# Shaping a nanobody against ATPase P

The surface this nanobody covers on ATPase P, from Spirochaetales, is a largely nonpolar patch of helices and adjoining loops, with a few polar side chains. All structures and binding effects described here are computed, and none has been measured.

Target sequence, possibly a single domain: MVVSYSEGRIRLRFRELRNPLAAAAAEARIRAVQGVTKVAVKVLTGSILIEFDPEVLPLKKLIELGKKELGVLGLSIDIPGLPQD

Starting nanobody: QVQLQESGGGLVQAGGSLRLSCAASGRTDNIRLRGWFRQAPGKEREFVAAVRLRPGDTYYADSVKGRFTISRDNAKNTVFLQMNSLKPEDTAVYYCAGLEIVRTGGILTFTNYWGKGTQVTVSS

The two are predicted to dock like this:
């Protein structure tokens, strides 16, 4: 679920991120992506804040990478509130 | 139930190395992610490293990248943390962690398992 979005900054919420080991793995993976400048996870609420340079990393690409990462953990993620296609 | 047992902690001089082991026993078939956290006195528990059991991708905290390596032995249900170039700030109790994910009738159940911890002390 998209909690908030502005250029270069997005906050998402996933139930899976309310798990410390999953949250830590996701944070480490996303922080390593070129163009990401900040990652913060709040385990209590399952939210992740990502700040990024949209000239280097377009939002669509960031969302694609996030879906792939969670899918490899065996979790299906639907992100309502984002444009389809 | 899953039980995690750490070993390999101890006292080491700065610049030295240690290898931690974490053996898992019991019902381990649905463990998807294993890893290490650490807690220094007066600080919150912090992430160190994790490994995804399939296909084996690894993840590291920035403070340990290039110095620590997580690995696994699938046949022994054991995860390792090779710690090189140790610094006094690495001093902490190191906890092994596991994440079980079970899907039953479209419902996902997430279960965290923790070991009891092993002390690592790095002297200057």

Numbering runs sequentially along each chain, not by an antibody scheme. The binder's framework residues F37, F47 and W114 cover target P20, L21 and A24. Its CDR1 meets L21, its CDR2 reaches A25, R29, V72 and L73, and its CDR3 meets E16, N19, A22 and L75. Each candidate is built on the incumbent, the best design so far.

## 1. R52->L/N112->T

Benchmarked against the starting design, R52->L/N112->T ranks higher for predicted binding and becomes the incumbent. In CDR2, leucine keeps arginine's contacts with target V72 and L73, plausibly suiting them better without the charge. In CDR3, threonine preserves the hydrogen bond to target N19. Binder R32 also gains a hydrogen bond to the target's V72 backbone. Neither change can be credited alone.

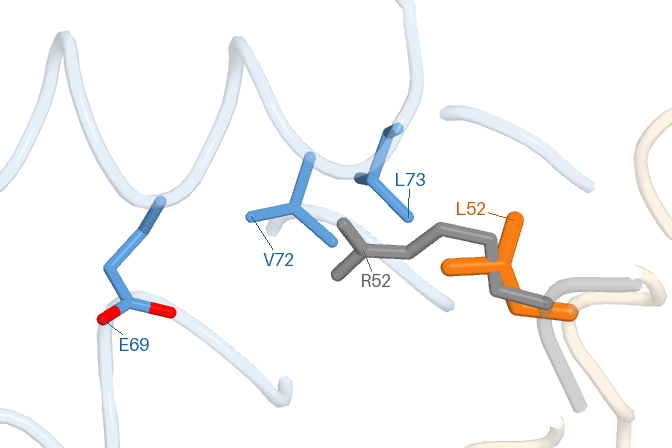
R52->L near target E69, V72 and L73, with the old side chain gray, the new one orange and target residues blue. The close-ups each come from a single predicted structure, whose polar contacts are dashed; only those that persist from model to model count as bonds in the text.

## 2. R32->F/G98->L/I101->D/F110->N

For R32->F/G98->L/I101->D/F110->N, the predicted verdict is a large loss. No reliable binding mode emerges, so the new contacts are unknown. Phenylalanine cannot reproduce R32's side-chain hydrogen bond, and asparagine removes the ring that lay against target E16 and L75; either could contribute.

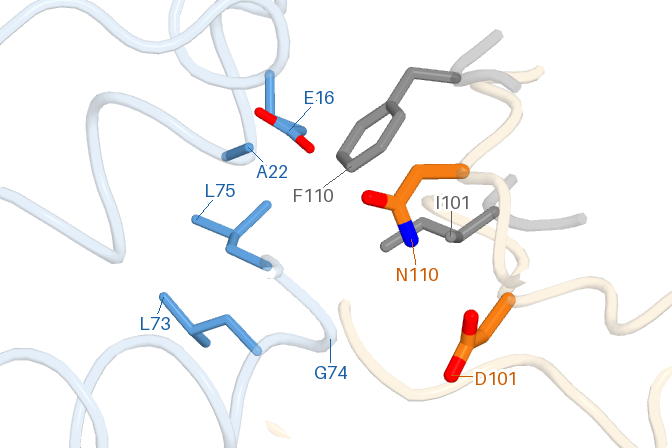
F110->N and I101->D near target E16, A22 and L73 to L75.

## 3. L108->N

Against the target, the L108->N form is predicted to outperform the incumbent, and replaces it. This CDR3 leucine only grazed target G74, whereas asparagine hydrogen-bonds to its backbone. An accessible loop backbone probably suits an amide better than a hydrocarbon.

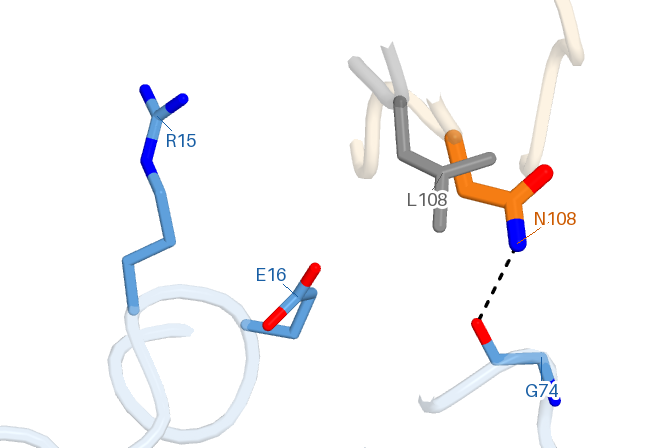
L108->N near target R15, E16 and G74.

## 4. G98->F

G98->F leaves the binder's predicted hold about as it was, and the incumbent stays. Phenylalanine, like glycine, only brushes target L21, so this CDR3 position seems to accept bulk without using it.

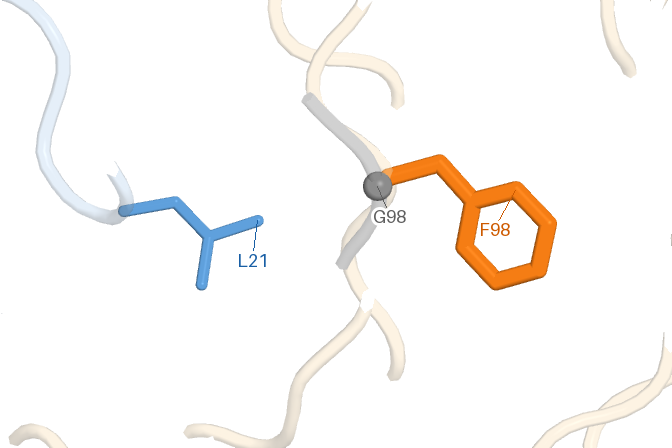
G98->F near target L21.

## 5. L52->M/D57->P/L99->I/F110->L

Set against the incumbent, L52->M/D57->P/L99->I/F110->L ranks lower for predicted binding. M52 and I99 keep their predecessors' partners, but proline removes the salt bridge from CDR2's D57 to target R29. L110 also gives up target A22 and G74 while picking up N19. The lost charge pair is a plausible cause, though not an isolated one.

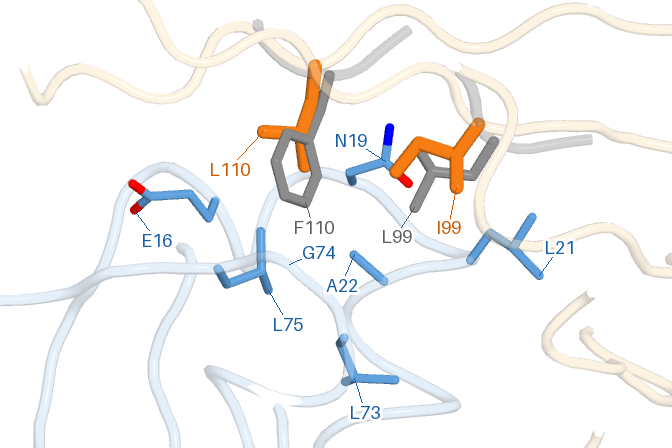
F110->L and L99->I near target E16, N19, L21, A22 and L75.

## 6. G35->M

G35->M comes out as a large predicted loss. This CDR1 glycine lies just within reach of target L21, and with methionine no dependable complex is modelled. There is probably too little room for a long side chain.

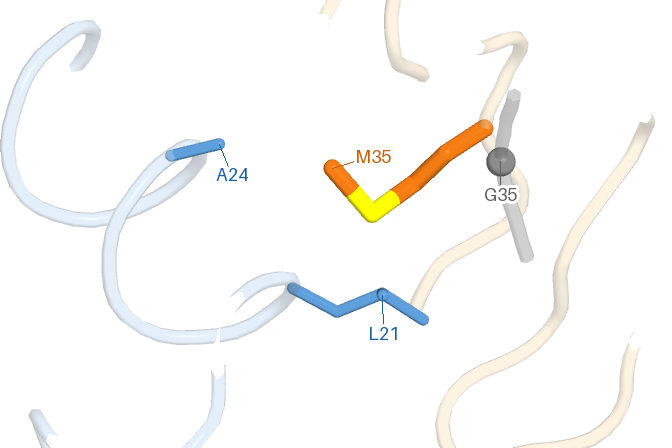
G35->M near target L21 and A24.

## 7. G35->S/G98->S

The G35->S/G98->S form is predicted to perform worse than the incumbent. Both serines only skim target L21, and neighbouring residues actually gain contacts, so the contacts do not explain the decline. Since position 98 tolerated phenylalanine, I suspect position 35.

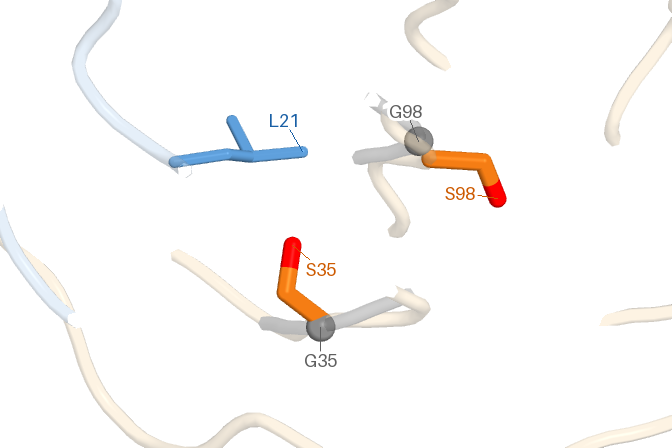
G35->S and G98->S near target L21.

## 8. L52->Y

L52->Y loosens the predicted hold relative to the incumbent. Tyrosine lies against target V72 and L73 and hydrogen-bonds to the V72 backbone. However, binder R32 loses its own bond to that backbone, and binder L33 loses target A25. The ring apparently makes its contacts at CDR1's expense.

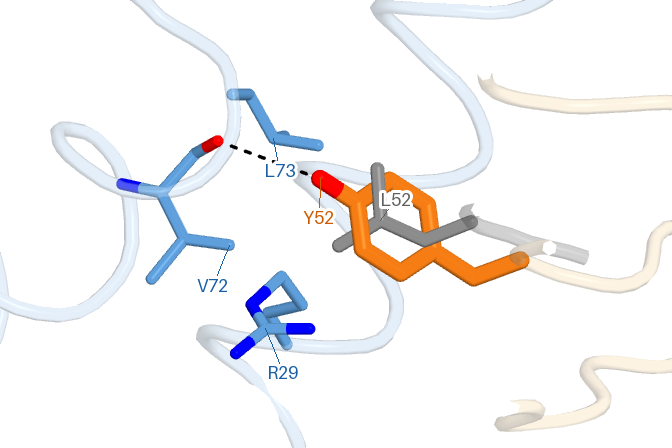
L52->Y near target R29, V72 and L73.

## 9. D57->T/T111->P

Compared with the incumbent, D57->T/T111->P ranks far lower for predicted binding. Neutral threonine cannot keep the salt bridge to target R29, so that pairing is again missing from a weaker candidate. Proline, like T111, hardly meets target N19, but it may also reshape CDR3, where F110 loses target A22.

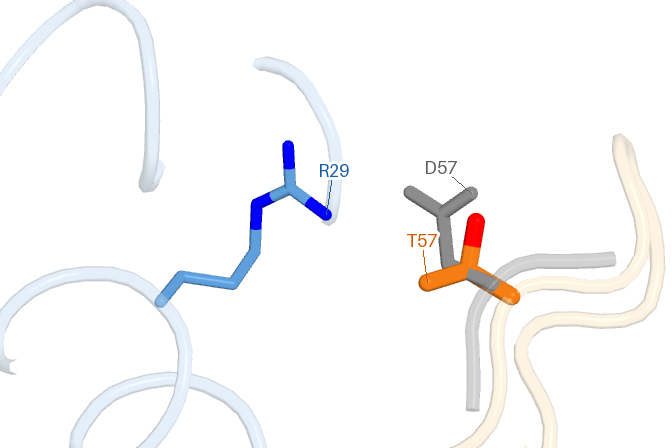
D57->T near target R29.

## 10. A50->M

The computed verdict on A50->M is a large loss. This CDR2 alanine scarcely reached target L21. Methionine contacts L21, A24 and A25, while binder Y59 loses A25. Despite the added contacts, the longer side chain probably crowds a place where the helix needs to sit close.

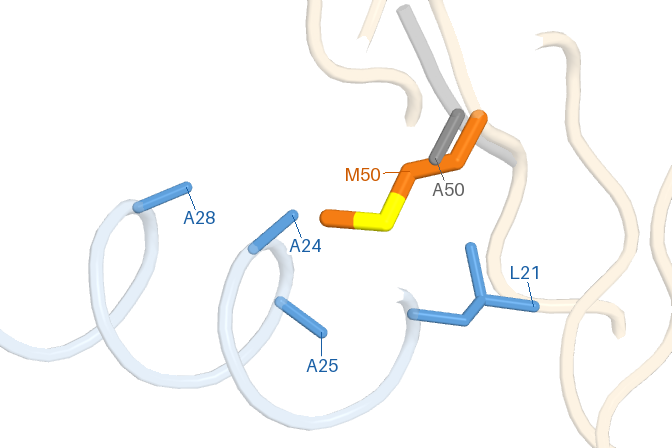
A50->M near target L21, A24, A25 and A28.

## 11. L33->I/G98->M/L99->M/F110->S

The L33->I/G98->M/L99->M/F110->S form falls below the incumbent in predicted performance. M98 stays marginal and M99 keeps target L21 and A22, but I33 loses A25. Serine at 110 trades the ring's contacts with target E16, A22, G74 and L75 for a hydrogen bond to N19, probably a poor exchange. Binder R32's backbone-directed bond also disappears.

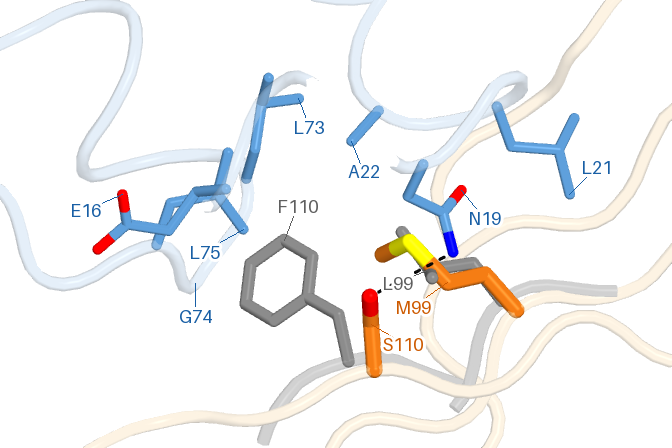
L99->M and F110->S near target E16, N19, L21, A22 and L75.

## 12. R34->M

With R34->M, the predicted hold is essentially unchanged, and the incumbent remains. Both side chains make only glancing contact with target L21, suggesting that this CDR1 charge matters little to the interface.

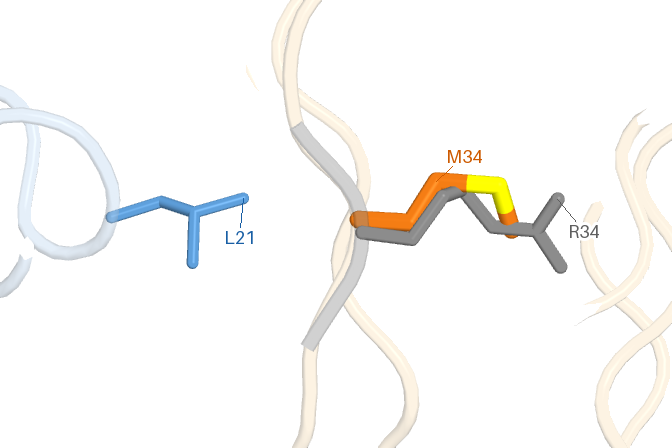
R34->M near target L21.

## 13. R32->Y/R34->M/L99->A/F110->Y

Benchmarked against the incumbent, R32->Y/R34->M/L99->A/F110->Y ranks far lower for predicted binding. Y32 rests on target L73 in place of the hydrogen bond to V72, the short A99 loses A22, and Y110 retains only E16. Coverage thins in several places, so no single change can be blamed.

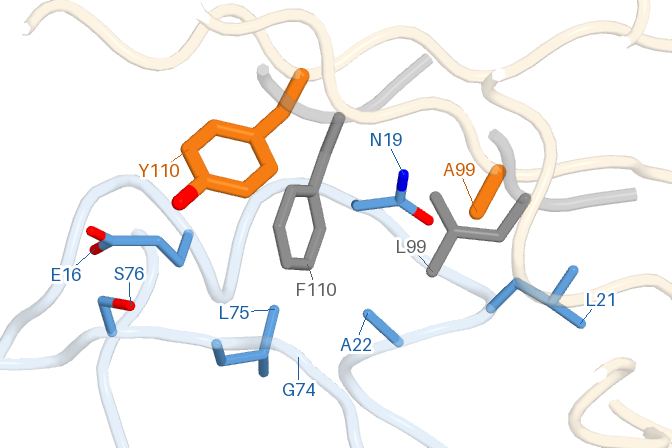
F110->Y and L99->A near target E16, N19, L21, A22 and L75.

## 14. L52->I/D57->Y/L99->N/T112->F

L52->I/D57->Y/L99->N/T112->F registers a large predicted loss. I52 keeps target L73, but Y57 abandons the R29 salt bridge. N99 leaves target L21 and A22 to hydrogen-bond with N19, a bond F112 cannot make. Binder R32 and N108 also lose their hydrogen bonds, so the damage is probably shared.

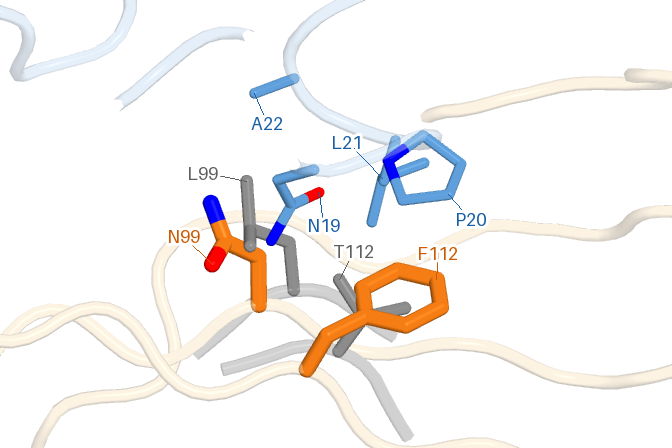
L99->N and T112->F near target N19, P20, L21 and A22.

## 15. F110->Y

Against the target, the F110->Y form is predicted to do better than the incumbent, and is carried forward. Tyrosine keeps target E16 and L75 but loses A22 and G74, while binder I101 takes over from N108 at G74. The hydroxyl may suit this partly polar edge, but the contacts offer no clear explanation.

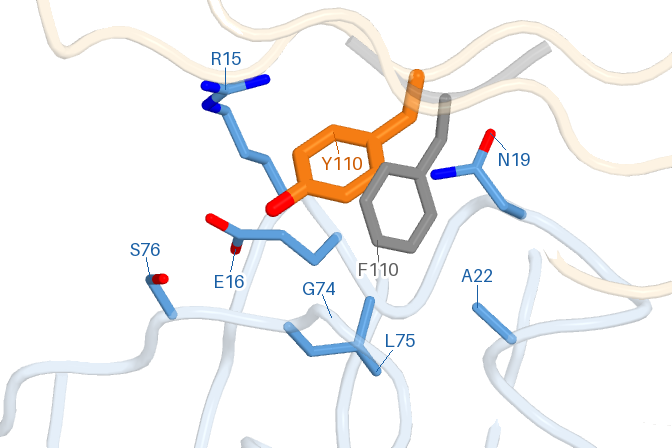
F110->Y near target E16, A22, G74 and L75.

## 16. R34->M

R34->M, now alongside Y110, leaves the predicted hold where it was and is not kept. Methionine again remains at the fringe of target L21, as arginine did.

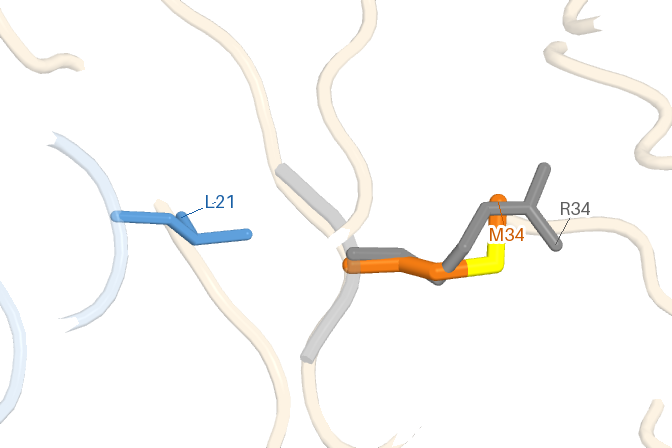
R34->M near target L21.

## 17. L33->E/Y110->F

Next to the incumbent, L33->E/Y110->F ranks about equally for predicted binding and is not adopted. Glutamate keeps target L21 but loses A25. Phenylalanine recovers A22 and G74, and binder N108 regains its hydrogen bond. Because tyrosine was favored before, the tie suggests that E33 compensates for its removal.

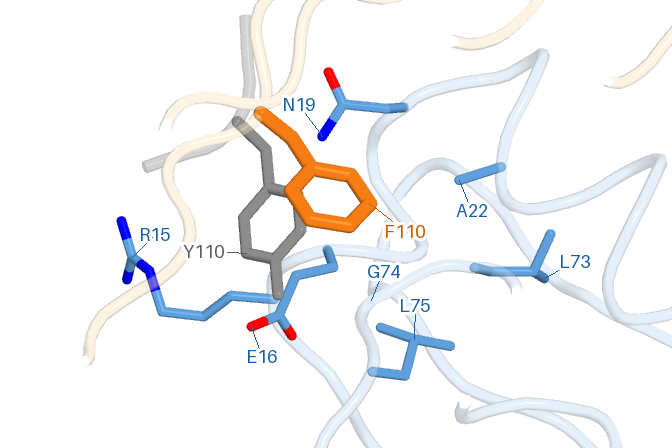
Y110->F near target E16, A22, G74 and L75.

## 18. L33->E/R34->M/P55->I/Y110->F

For L33->E/R34->M/P55->I/Y110->F, the predicted verdict is a gain, and all these changes enter the incumbent. E33 and F110 behave as in the previous candidate. In CDR2, isoleucine lightly touches target R29 and V72, where proline had no stable contact. Since R34->M alone was neutral, I55 is the likelier contributor, perhaps by freeing the loop from proline's constraint, but it is not tested alone.

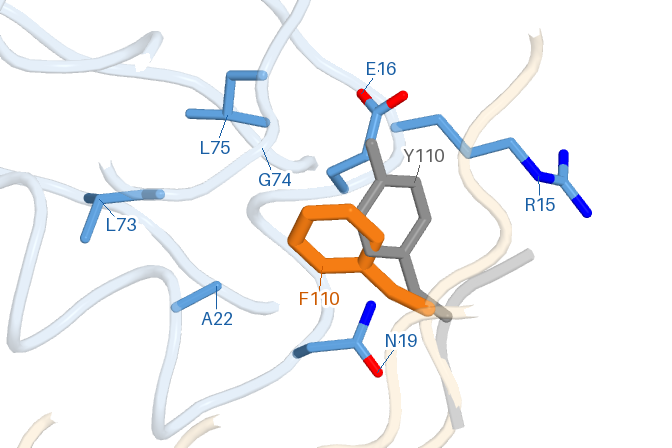
Y110->F near target E16, A22, G74 and L75.

## 19. E33->L

E33->L makes the predicted hold looser than the incumbent's, so glutamate stays. Leucine regains target A25, but binder A97 loses L21 and F110 swaps G74 for N19. Glutamate forms no evident salt bridge, so its advantage may lie in how CDR3 settles.

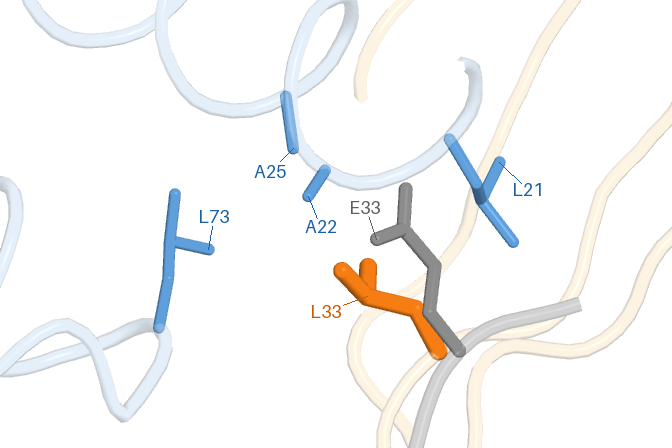
E33->L near target L21, A22, A25 and L73.

## What this target wants from a binder

The best design overall is candidate 18, which carries L33->E/R34->M/P55->I/R52->L/L108->N/N112->T. It ranks far above the start for predicted binding, with a confidently modelled interface.

Final nanobody: QVQLQESGGGLVQAGGSLRLSCAASGRTDNIREMGWFRQAPGKEREFVAAVLLRIGDTYYADSVKGRFTISRDNAKNTVFLQMNSLKPEDTAVYYCAGLEIVRTGGINTFTTYWGKGTQVTVSS

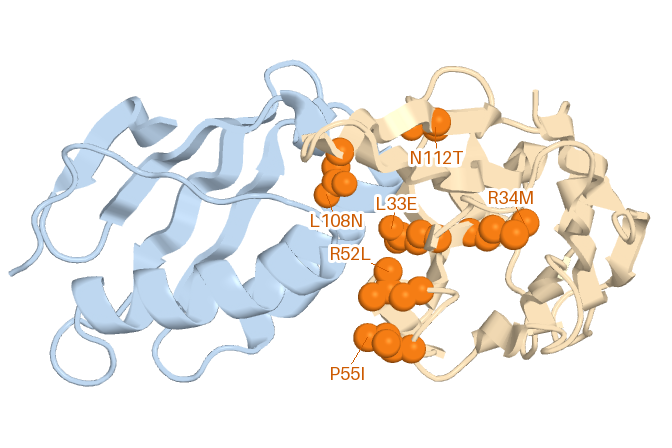
The final complex, with the target pale blue, the binder pale orange and side chains that differ from the start as orange spheres.

The predictions favor nonpolar cover over target P20, L21, A22 and A24, supplied by binder F37, F47, W114, A97 and L99, although the framework aromatics were never varied. They favor leucine over tyrosine at 52, against target L73, and an aromatic ring at 110, against E16 and L75. Tyrosine wins there alongside L33 but is untested with E33.

Around that core, the favored design has polar partners: binder D57 and Y59 for target R29, T112 for N19, and N108 for the G74 backbone, although that last bond is dispensable with Y110. Glutamate beats leucine at 33, while 34 accepts methionine and 98 phenylalanine without benefit.

The predictions disfavor enlarging binder G35 or A50, even where bulk adds contacts. Replacing R32, D57 or L99, or removing the ring at 110, also looks risky, though that evidence comes entirely from combined changes.